Tuning a nanobody against a Demequina hydrolase

Our starting design is a 120-residue nanobody that rests two of its binding loops, CDR2 and CDR3, on a mostly loop-built patch of an alpha/beta fold hydrolase from Demequina. Every structure here is a model, and every verdict on binding is computed from a modelled interface rather than measured.

Target: MTDTRVLLLHGMSPRNPSHWLWPLAEQLRERRIPVQLPLLPQCGAPSFEAWRDVALQELEMLGDGDRVVVAHSLGTVLWSLLAAELPDRLKVSRALLVAPPTPRELVHSVASFRCDDDVMGAGARAGAGAVTVVGREVDPHRTQSLEQLTRGWGVDVHELPGSGHLNPADGHGPWAWPLEWVLGSSAAPALGGGAFSLHA

Starting nanobody: QVQLVESGGGLVQPGGSLRLSCAASGFTFRSKDMSWVRQAPGEGFEWVSSISRFGDTLDGDSAKGRFTTSRDDAKNTLYLQMSNLQPEDTGVYYCATVKEGSLIRQYDSWGQGTQVTVSS

A model of the two together, with the target as the first chain:
């Protein structure tokens, strides 16, 4: 039925097998869904240009078909900025942006990713047929509510209760919902228990 | 004991200039990213500018083209050169150390602030 292929974009933290992106990639591979989760270069001193170049190559390598992007944290800014420049042949059908930081407030170590909020929103939409944004009510890497950040983006926004960055450091590990979203579910995102969750 | 002491504020007419200083002690100044932050009366804190430990600067929208941030690591001093000041620049100006490990600017330590008043 679907010719789905997935690009997963991590944030600034090094790969962490407990981070939900890792199990998501494994579950997609088990289902024989083409998936790329590139290790983006020099995560201690990230450069938009270097990350963009890798992400574009990985998107190319997914081949033709129904391309989908799932990004977390700084990866959401990476997608949004790179998506603004995508040729039509590389545009994706859907993008899931999880826990976006406030892009105009980014610090020196990630300054090449800094942009205005509306630039991020316009870019995210330019490269995808539909965009879904998910984040907690409070996020230590975001200075506005999720509604305020995404105002005027024209995207589907879901706010989860509580505080955190949807990563293991804030007590949020394995997460089943992103797989359901990739597989086409219209179900609203559901938060796990609040502490790091193990498999059932 | 981390200490940050701002000075150089005062009353100035619109279009005027001021140079703020922040004397730092109690930590390794050359290893810390630094920011200027301001607070207008009845308002929240607004980021003005930052300078990395390598001397690279980032400016907030209100500072672009008018303010220059610099540091002197030999003197443990942070500077803000302000020009073409306007009434909306009125507020208390703070120097702060930037917390490591966050994607957005968060601050570890703050000074007591120096008042800048732009009024005719």
């Amino acid at each position: 039925m679907t010719d789905t292929r997935v690009l997963l974009l991590h944030g600034m933290s090094p790969r962490n097998p407990s981070h939900w992106l890792w199990p998501l990639a494994e579950q997609l591979r088990e289902r024989r869904i083409p998936v790329q989760l590139p290790l983006l270069p020099q995560c201690g001193a990230p450069s938009f240009e270097a990350w963009r170049d890798v992400a574009l190559q990985e998107l190319e390598m997914l081949g033709d078909g129904d391309r989908v992007v799932v990004a977390h944290s700084l990866g959401t800014v990476l997608w949004s900025l790179l998506a603004a420049e995508l040729p039509d042949r590389l545009k994706v059908s859907r993008a899931l942006l999880v826990a976006p930081p406030t892009p105009r407030e980014l610090v020196h170590s990630v300054a090449s990713f800094r942009c205005d909020d509306d630039v991020m929103g316009a870019g995210a939409r330019a490269g995808a047929g539909a965009v879904t944004v998910v984040g907690r009510e409070v996020d230590p890497h975001r200075t506005q509510s999720l509604e305020q950040l995404t105002r005027g983006w024209g995207v589907d926004v879901h706010e989860l209760p509580g505080s955190g960055h949807l990563n293991p450091a804030d007590g949020h590990g394995p997460w089943a919902w992103p797989l359901e979203w990739v597989l086409g579910s219209s179900a609203a995102p559901a938060l796990g228990g609040g502490a790091f969750s193990l498999h059932a | 004991q981390v200490q940050l002491v701002e000075s150089g504020g005062g009353l100035v007419q619109p279009g005027g200039s001021l140079r703020l200083s922040c004397a730092a002690s109690g930590f390794t100044f050359r290893s810390k990213d630094m920011s200027w932050v301001r607070q207008a009366p009845g308002e929240g804190f607004e980021w003005v500018s930052s300078i990395s430990r390598f001397g690279d600067t980032l400016d907030g929208d209100s500072a672009k083209g008018r303010f220059t941030t610099s540091r002197d690591d030999a003197k443990n001093t942070l500077y803000l050169q302000m020009s073409n000041l306007q009434p909306e620049d009125t507020g208390v100006y703070y120097c702060a150390t930037v917390k490591e490990g966050s994607l957005i600017r968060q601050y570890d330590s703050w000074g007591q602030g120096t008042q800048v008043t732009v009024s005719s």

Numbering runs sequentially along each chain, with no antibody scheme. In CDR2, Ser52, Asp56 and Leu58 gather around the target's His108, and Leu58 also reaches its Ala111 and Arg114. In CDR3, Leu103 nestles against the target's Met12, Pro101, Val110 and His141, while its backbone hydrogen-bonds to Val107 and His141. The nanobody's Ser102, Ile104, Arg105 and Gln106 add contacts on either side.

Each variant adds one mutation to the template, the best design so far.

1. Does I104L, in CDR3, bind more tightly or more loosely than the starting design? Prediction: far more loosely. Ile104 lies against the target's Glu105, His141 and Arg142, whereas the leucine variant yields no reliable pose. Leucine only moves a branch one carbon outward, so shape may matter here, but there are no new contacts to inspect.

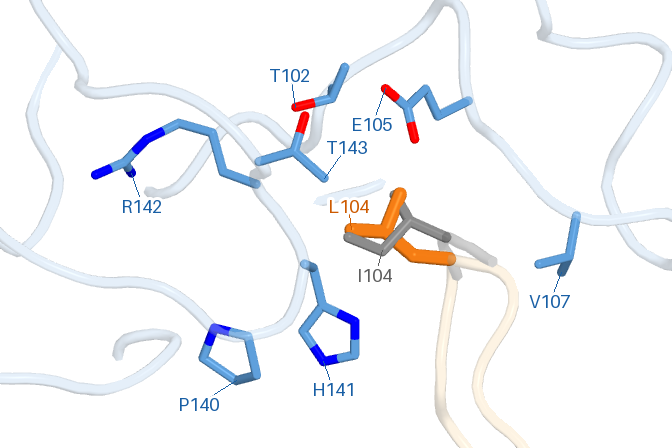
I104L near the target's Glu105, His141 and Arg142, with the old side chain gray, the new one orange and target residues blue. The close-ups each come from a single predicted structure, whose polar contacts are dashed; the discussion ignores those that don't recur across predictions.

2. What does S102V, in CDR3, do to binding? Prediction: binding improves. Serine hydrogen-bonds to the target's His141, and valine rests against that residue instead. A small nonpolar group on the histidine may be worth more than a hydrogen bond that water could also supply. S102V joins the template.

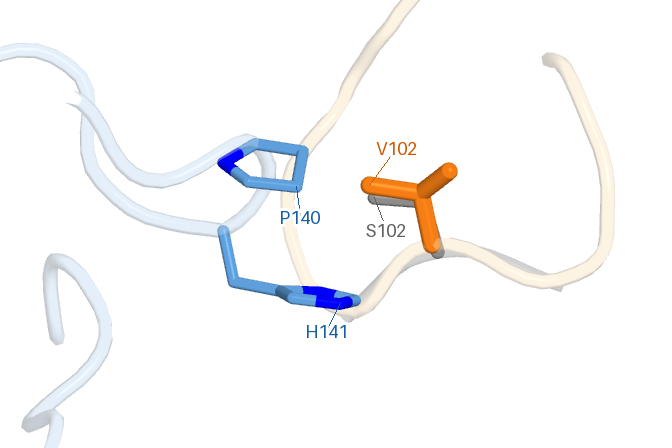
S102V beside the target's Pro140 and His141.

3. Is T57F, in CDR2, expected to keep, gain or lose binding? Prediction: likely to lose it. Threonine and phenylalanine both just graze the target's His108. The nanobody's Ile104 picks up the target's Thr102, but Leu58 loses its contact with the target's Arg114. The bulky ring may disturb its neighbour while finding nothing to hold itself.

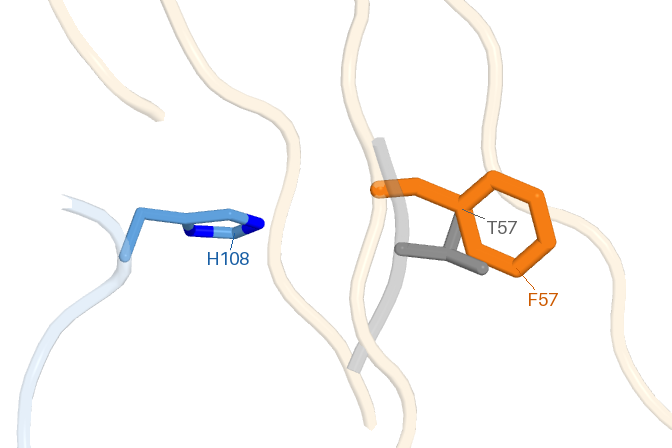
T57F with the target's His108.

4. Does V98I, at the base of CDR3, tighten or loosen binding? Prediction: it tightens it. Valine brushes the target's Val107, and isoleucine only brushes His108, so the benefit is probably indirect. The nanobody's Ser50 now touches and hydrogen-bonds to His108, while its Arg105 gives up packing on the target's Glu105 and a hydrogen bond to the Leu106 backbone. The extra carbon may settle the loops differently. V98I is carried forward.

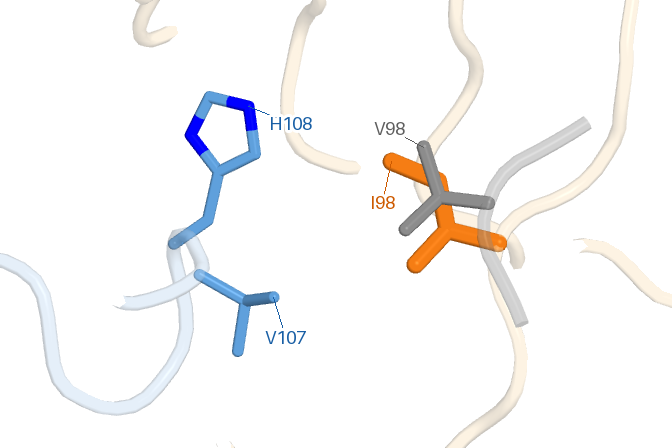
V98I near the target's Val107 and His108.

5. How does I104P, in CDR3, affect binding? Prediction: binding suffers. Proline keeps isoleucine's contacts with the target's Glu105 and His141 and adds Thr143. However, the nanobody's Ser50 loses its hydrogen bond to His108, and its Arg105 trades a salt bridge with the target's Glu105 for simple contact. Proline's ring restricts the backbone, which could explain these wider changes.

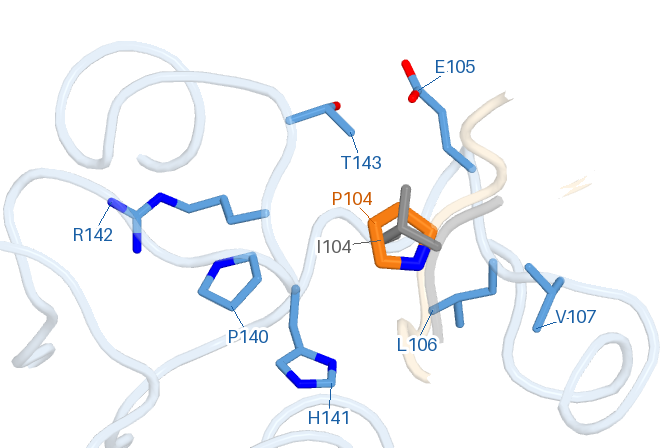
I104P among the target's Glu105, His141 and Thr143.

6. Should R105M, in CDR3, keep, gain or lose binding? Prediction: likely to gain. Arginine forms a salt bridge with the target's Glu105, but also sits near the like charge of its Arg114. Methionine keeps the contact with the target's Val107 and pairs backbone to backbone with Glu105. Relief from repulsion plausibly helps outweigh the lost salt bridge. R105M enters the template.

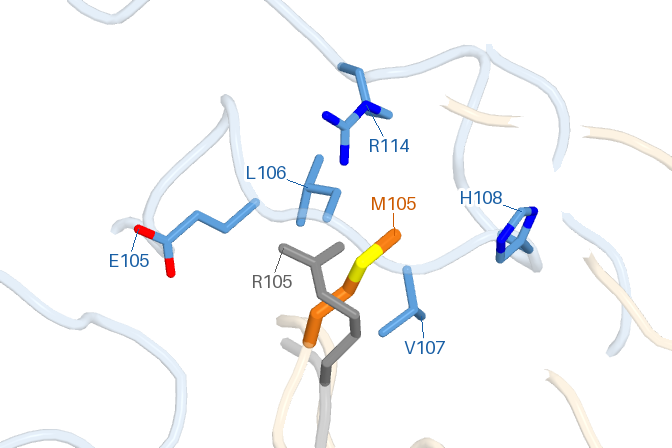
R105M with the target's Glu105, Val107 and Arg114.

7. Is L58H, in CDR2, a tighter or looser binder than the template? Prediction: much looser. Leucine spans the target's His108, Ala111 and Arg114, while histidine holds only His108. A flat, polar ring seems a poor match for this surface, and a new contact between the nanobody's Ile104 and the target's Thr143 does not make up for it.

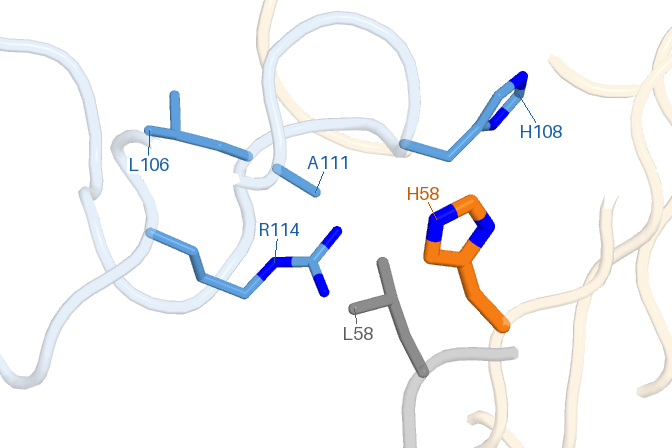
L58H facing the target's His108, Ala111 and Arg114.

8. What is the effect of I104Y, in CDR3? Prediction: strongly unfavourable. In the template, isoleucine fits among the target's Thr102, Glu105, His141 and Arg142. With tyrosine, the model finds no convincing placement for the nanobody. The ring may be too large, though that is a guess without a pose.

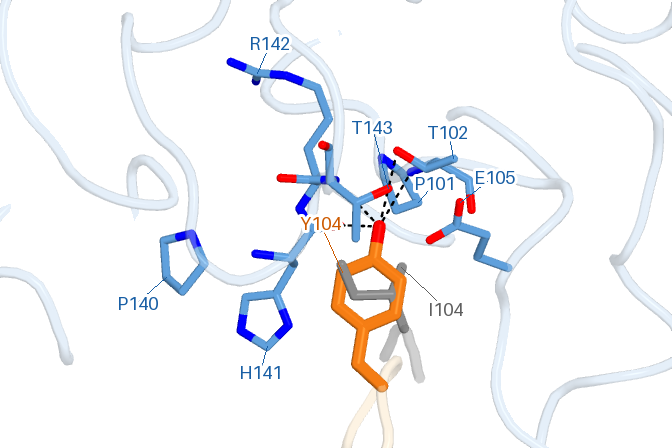
I104Y near the target's Thr102, Glu105, His141 and Arg142.

9. Will I51S, in CDR2, keep, gain or lose binding? Prediction: likely to keep it. Both side chains make only glancing contact with the target's His108, so there appears to be little to lose at the interface. The template retains isoleucine.

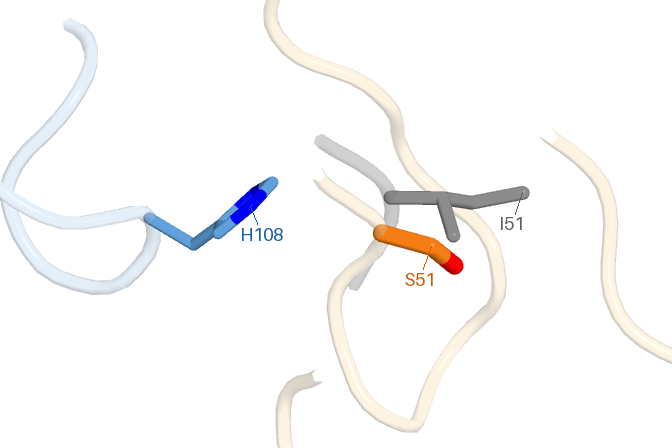
I51S with the target's His108.

10. Does S50G, at the start of CDR2, bind more tightly or more loosely? Prediction: far more loosely. Serine sits against the target's His108 and hydrogen-bonds to it, while glycine hardly reaches it. The nanobody's Leu103 gains the target's Leu74, and Met105 gains His108, but neither compensates. The small hydroxyl side chain looks like an anchor, although glycine's flexibility could also contribute.

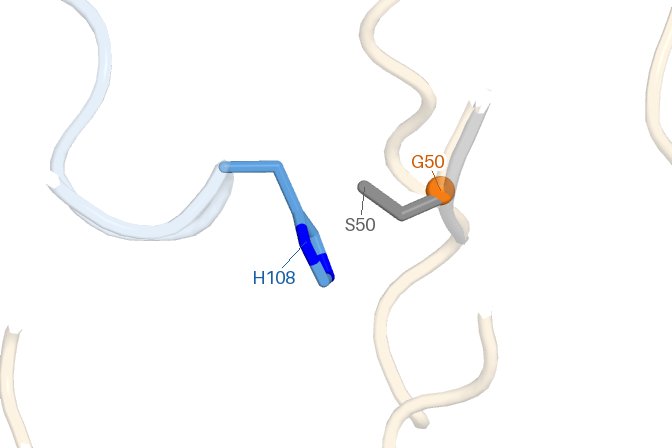
S50G beside the target's His108, with the old binder laid onto the new pose.

11. What does M105I, in CDR3, do to binding? Prediction: binding weakens. Isoleucine preserves methionine's backbone bond to the target's Glu105 and its contact with Val107, but the nanobody's Leu103 loses touch with the target's Val110. Being neutral and nonpolar is apparently not enough. Branching close to the backbone may nudge the loop in a way that slender methionine does not.

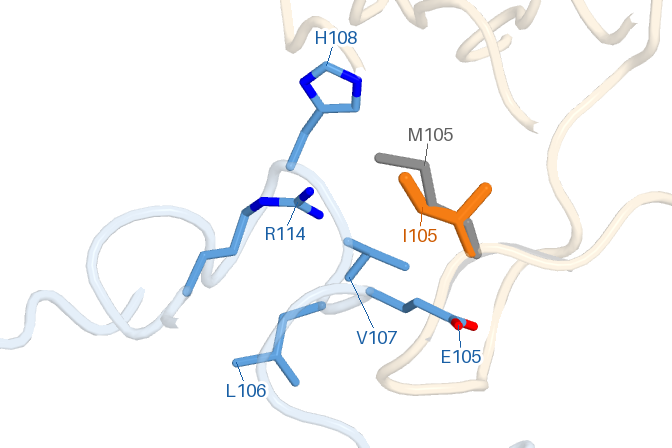
M105I near the target's Glu105 and Val107.

12. Is V102E, in CDR3, expected to keep, gain or lose binding? Prediction: likely to lose it. Valine rests on the target's His141, whereas glutamate only skims His141 and Val107. The nanobody's Leu103 and Ile104 both reach the target's Leu106, but Leu103 loses its backbone bond to His141. Like the serine comparison, this suggests a preference for a compact nonpolar group.

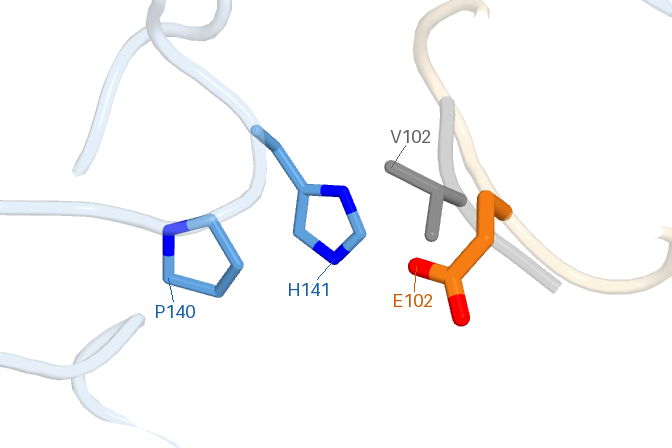
V102E beside the target's Pro140 and His141.

13. Does I51T, in CDR2, tighten or loosen binding? Prediction: neither, it binds about as well. Threonine, like isoleucine and serine, scarcely meets the target's His108, so the interface seems indifferent among the three. Isoleucine stays.

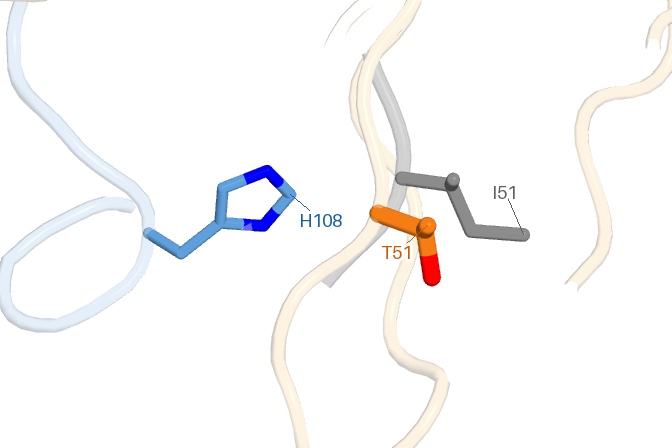
I51T with the target's His108.

14. How does I104N, in CDR3, affect binding? Prediction: unfavourably. Asparagine hydrogen-bonds to the backbone of the target's Thr102, Glu105 and Arg142, and lies against Thr102, His141 and Thr143. It lacks isoleucine's packing on Glu105 and Arg142, however. An amide must shed water to make such bonds, and they may not repay that cost.

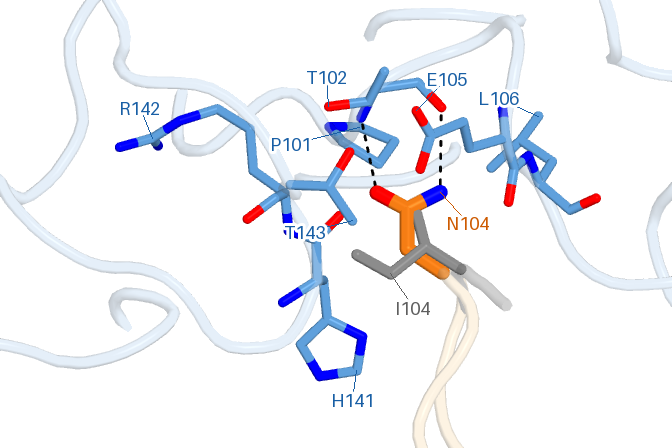
I104N among the target's Thr102, Glu105, His141, Arg142 and Thr143.

15. On the current template, should I104L keep, gain or lose binding? Prediction: likely to lose a great deal. This time there is a pose, and leucine touches all of isoleucine's partners plus the target's Leu106. The nanobody's Asp61 even gains a salt bridge with the target's Arg104. The visible loss is the backbone bond from the nanobody's Met105 to the target's Glu105. Leucine may strain the loop, but the contacts hardly explain so large a drop.

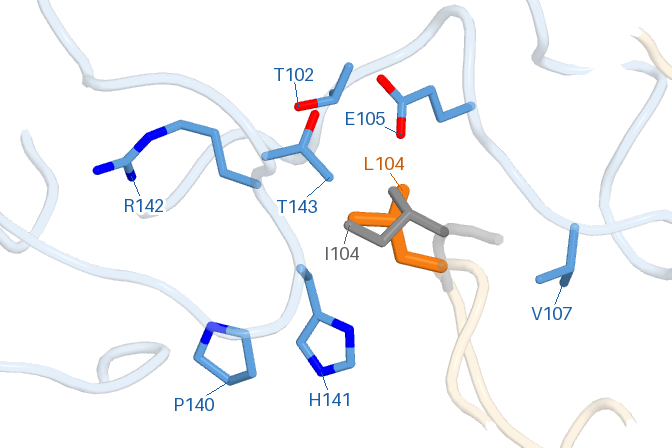
I104L with the target's Thr102, Glu105, His141 and Arg142.

16. Does L58F, in CDR2, bind more tightly or more loosely? Prediction: much more loosely. Like histidine, phenylalanine keeps the target's His108 but loses Ala111 and Arg114. The nanobody's Trp47 and Met105 move onto His108, while Ser52 leaves it and Leu103 leaves the target's Val110. Since polar and nonpolar rings both fare badly, shape is the likelier problem.

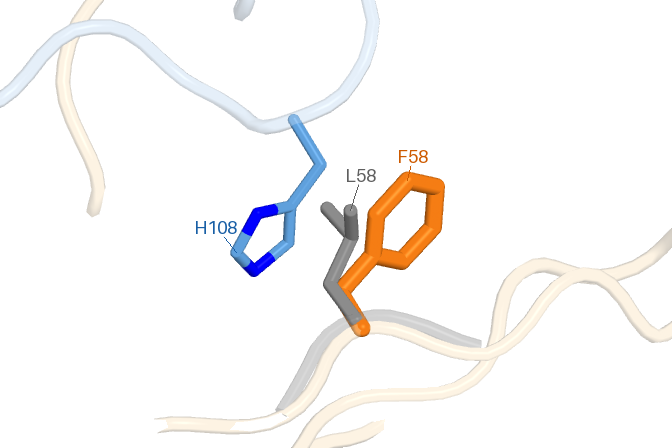
L58F near the target's His108, with the old binder laid onto the new pose.

The best design overall comes from variant 6 and carries V98I, S102V and R105M. It is predicted to bind far better than the start, with a confidently modelled interface that also includes framework Trp47 against the target's Arg114.

Final nanobody: QVQLVESGGGLVQPGGSLRLSCAASGFTFRSKDMSWVRQAPGEGFEWVSSISRFGDTLDGDSAKGRFTTSRDDAKNTLYLQMSNLQPEDTGVYYCATIKEGVLIMQYDSWGQGTQVTVSS

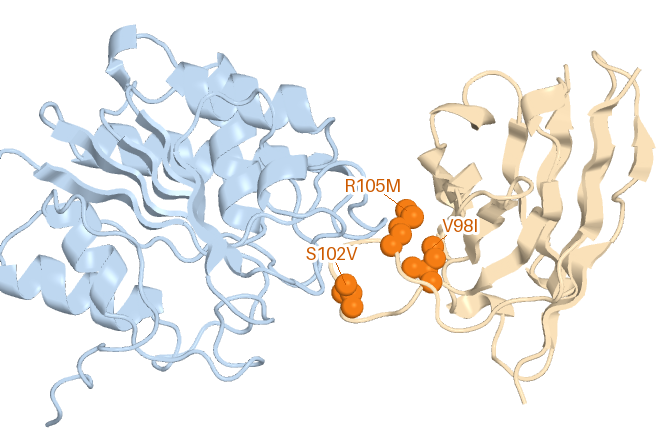
The final complex, with the target pale blue, the nanobody pale orange and the side chains that differ from the start as orange spheres.

So what does this target want? Around its His108, the predictions favour a nanobody with serine's hydroxyl at 50 and leucine at 58, reaching across to Ala111 and Arg114. Isoleucine at 98 seems to support this arrangement indirectly. Position 51 tolerates serine or threonine, while glycine at 50, phenylalanine at 57 and either tested ring at 58 are disfavoured.

Along CDR3, the predictions favour compact, nonpolar valine at 102 against the target's His141, and flexible, uncharged methionine at 105 on its Val107. At 104, isoleucine beats every replacement tried. Leu103 sits at the heart of the modelled interface and Gln106 bonds to the target's Pro140 backbone, though neither is tested. The choices to avoid are glutamate at 102, arginine or isoleucine at 105, and above all leucine or tyrosine at 104. In these models, a side chain that fits and leaves its neighbours in place tends to do better than one that simply adds contacts.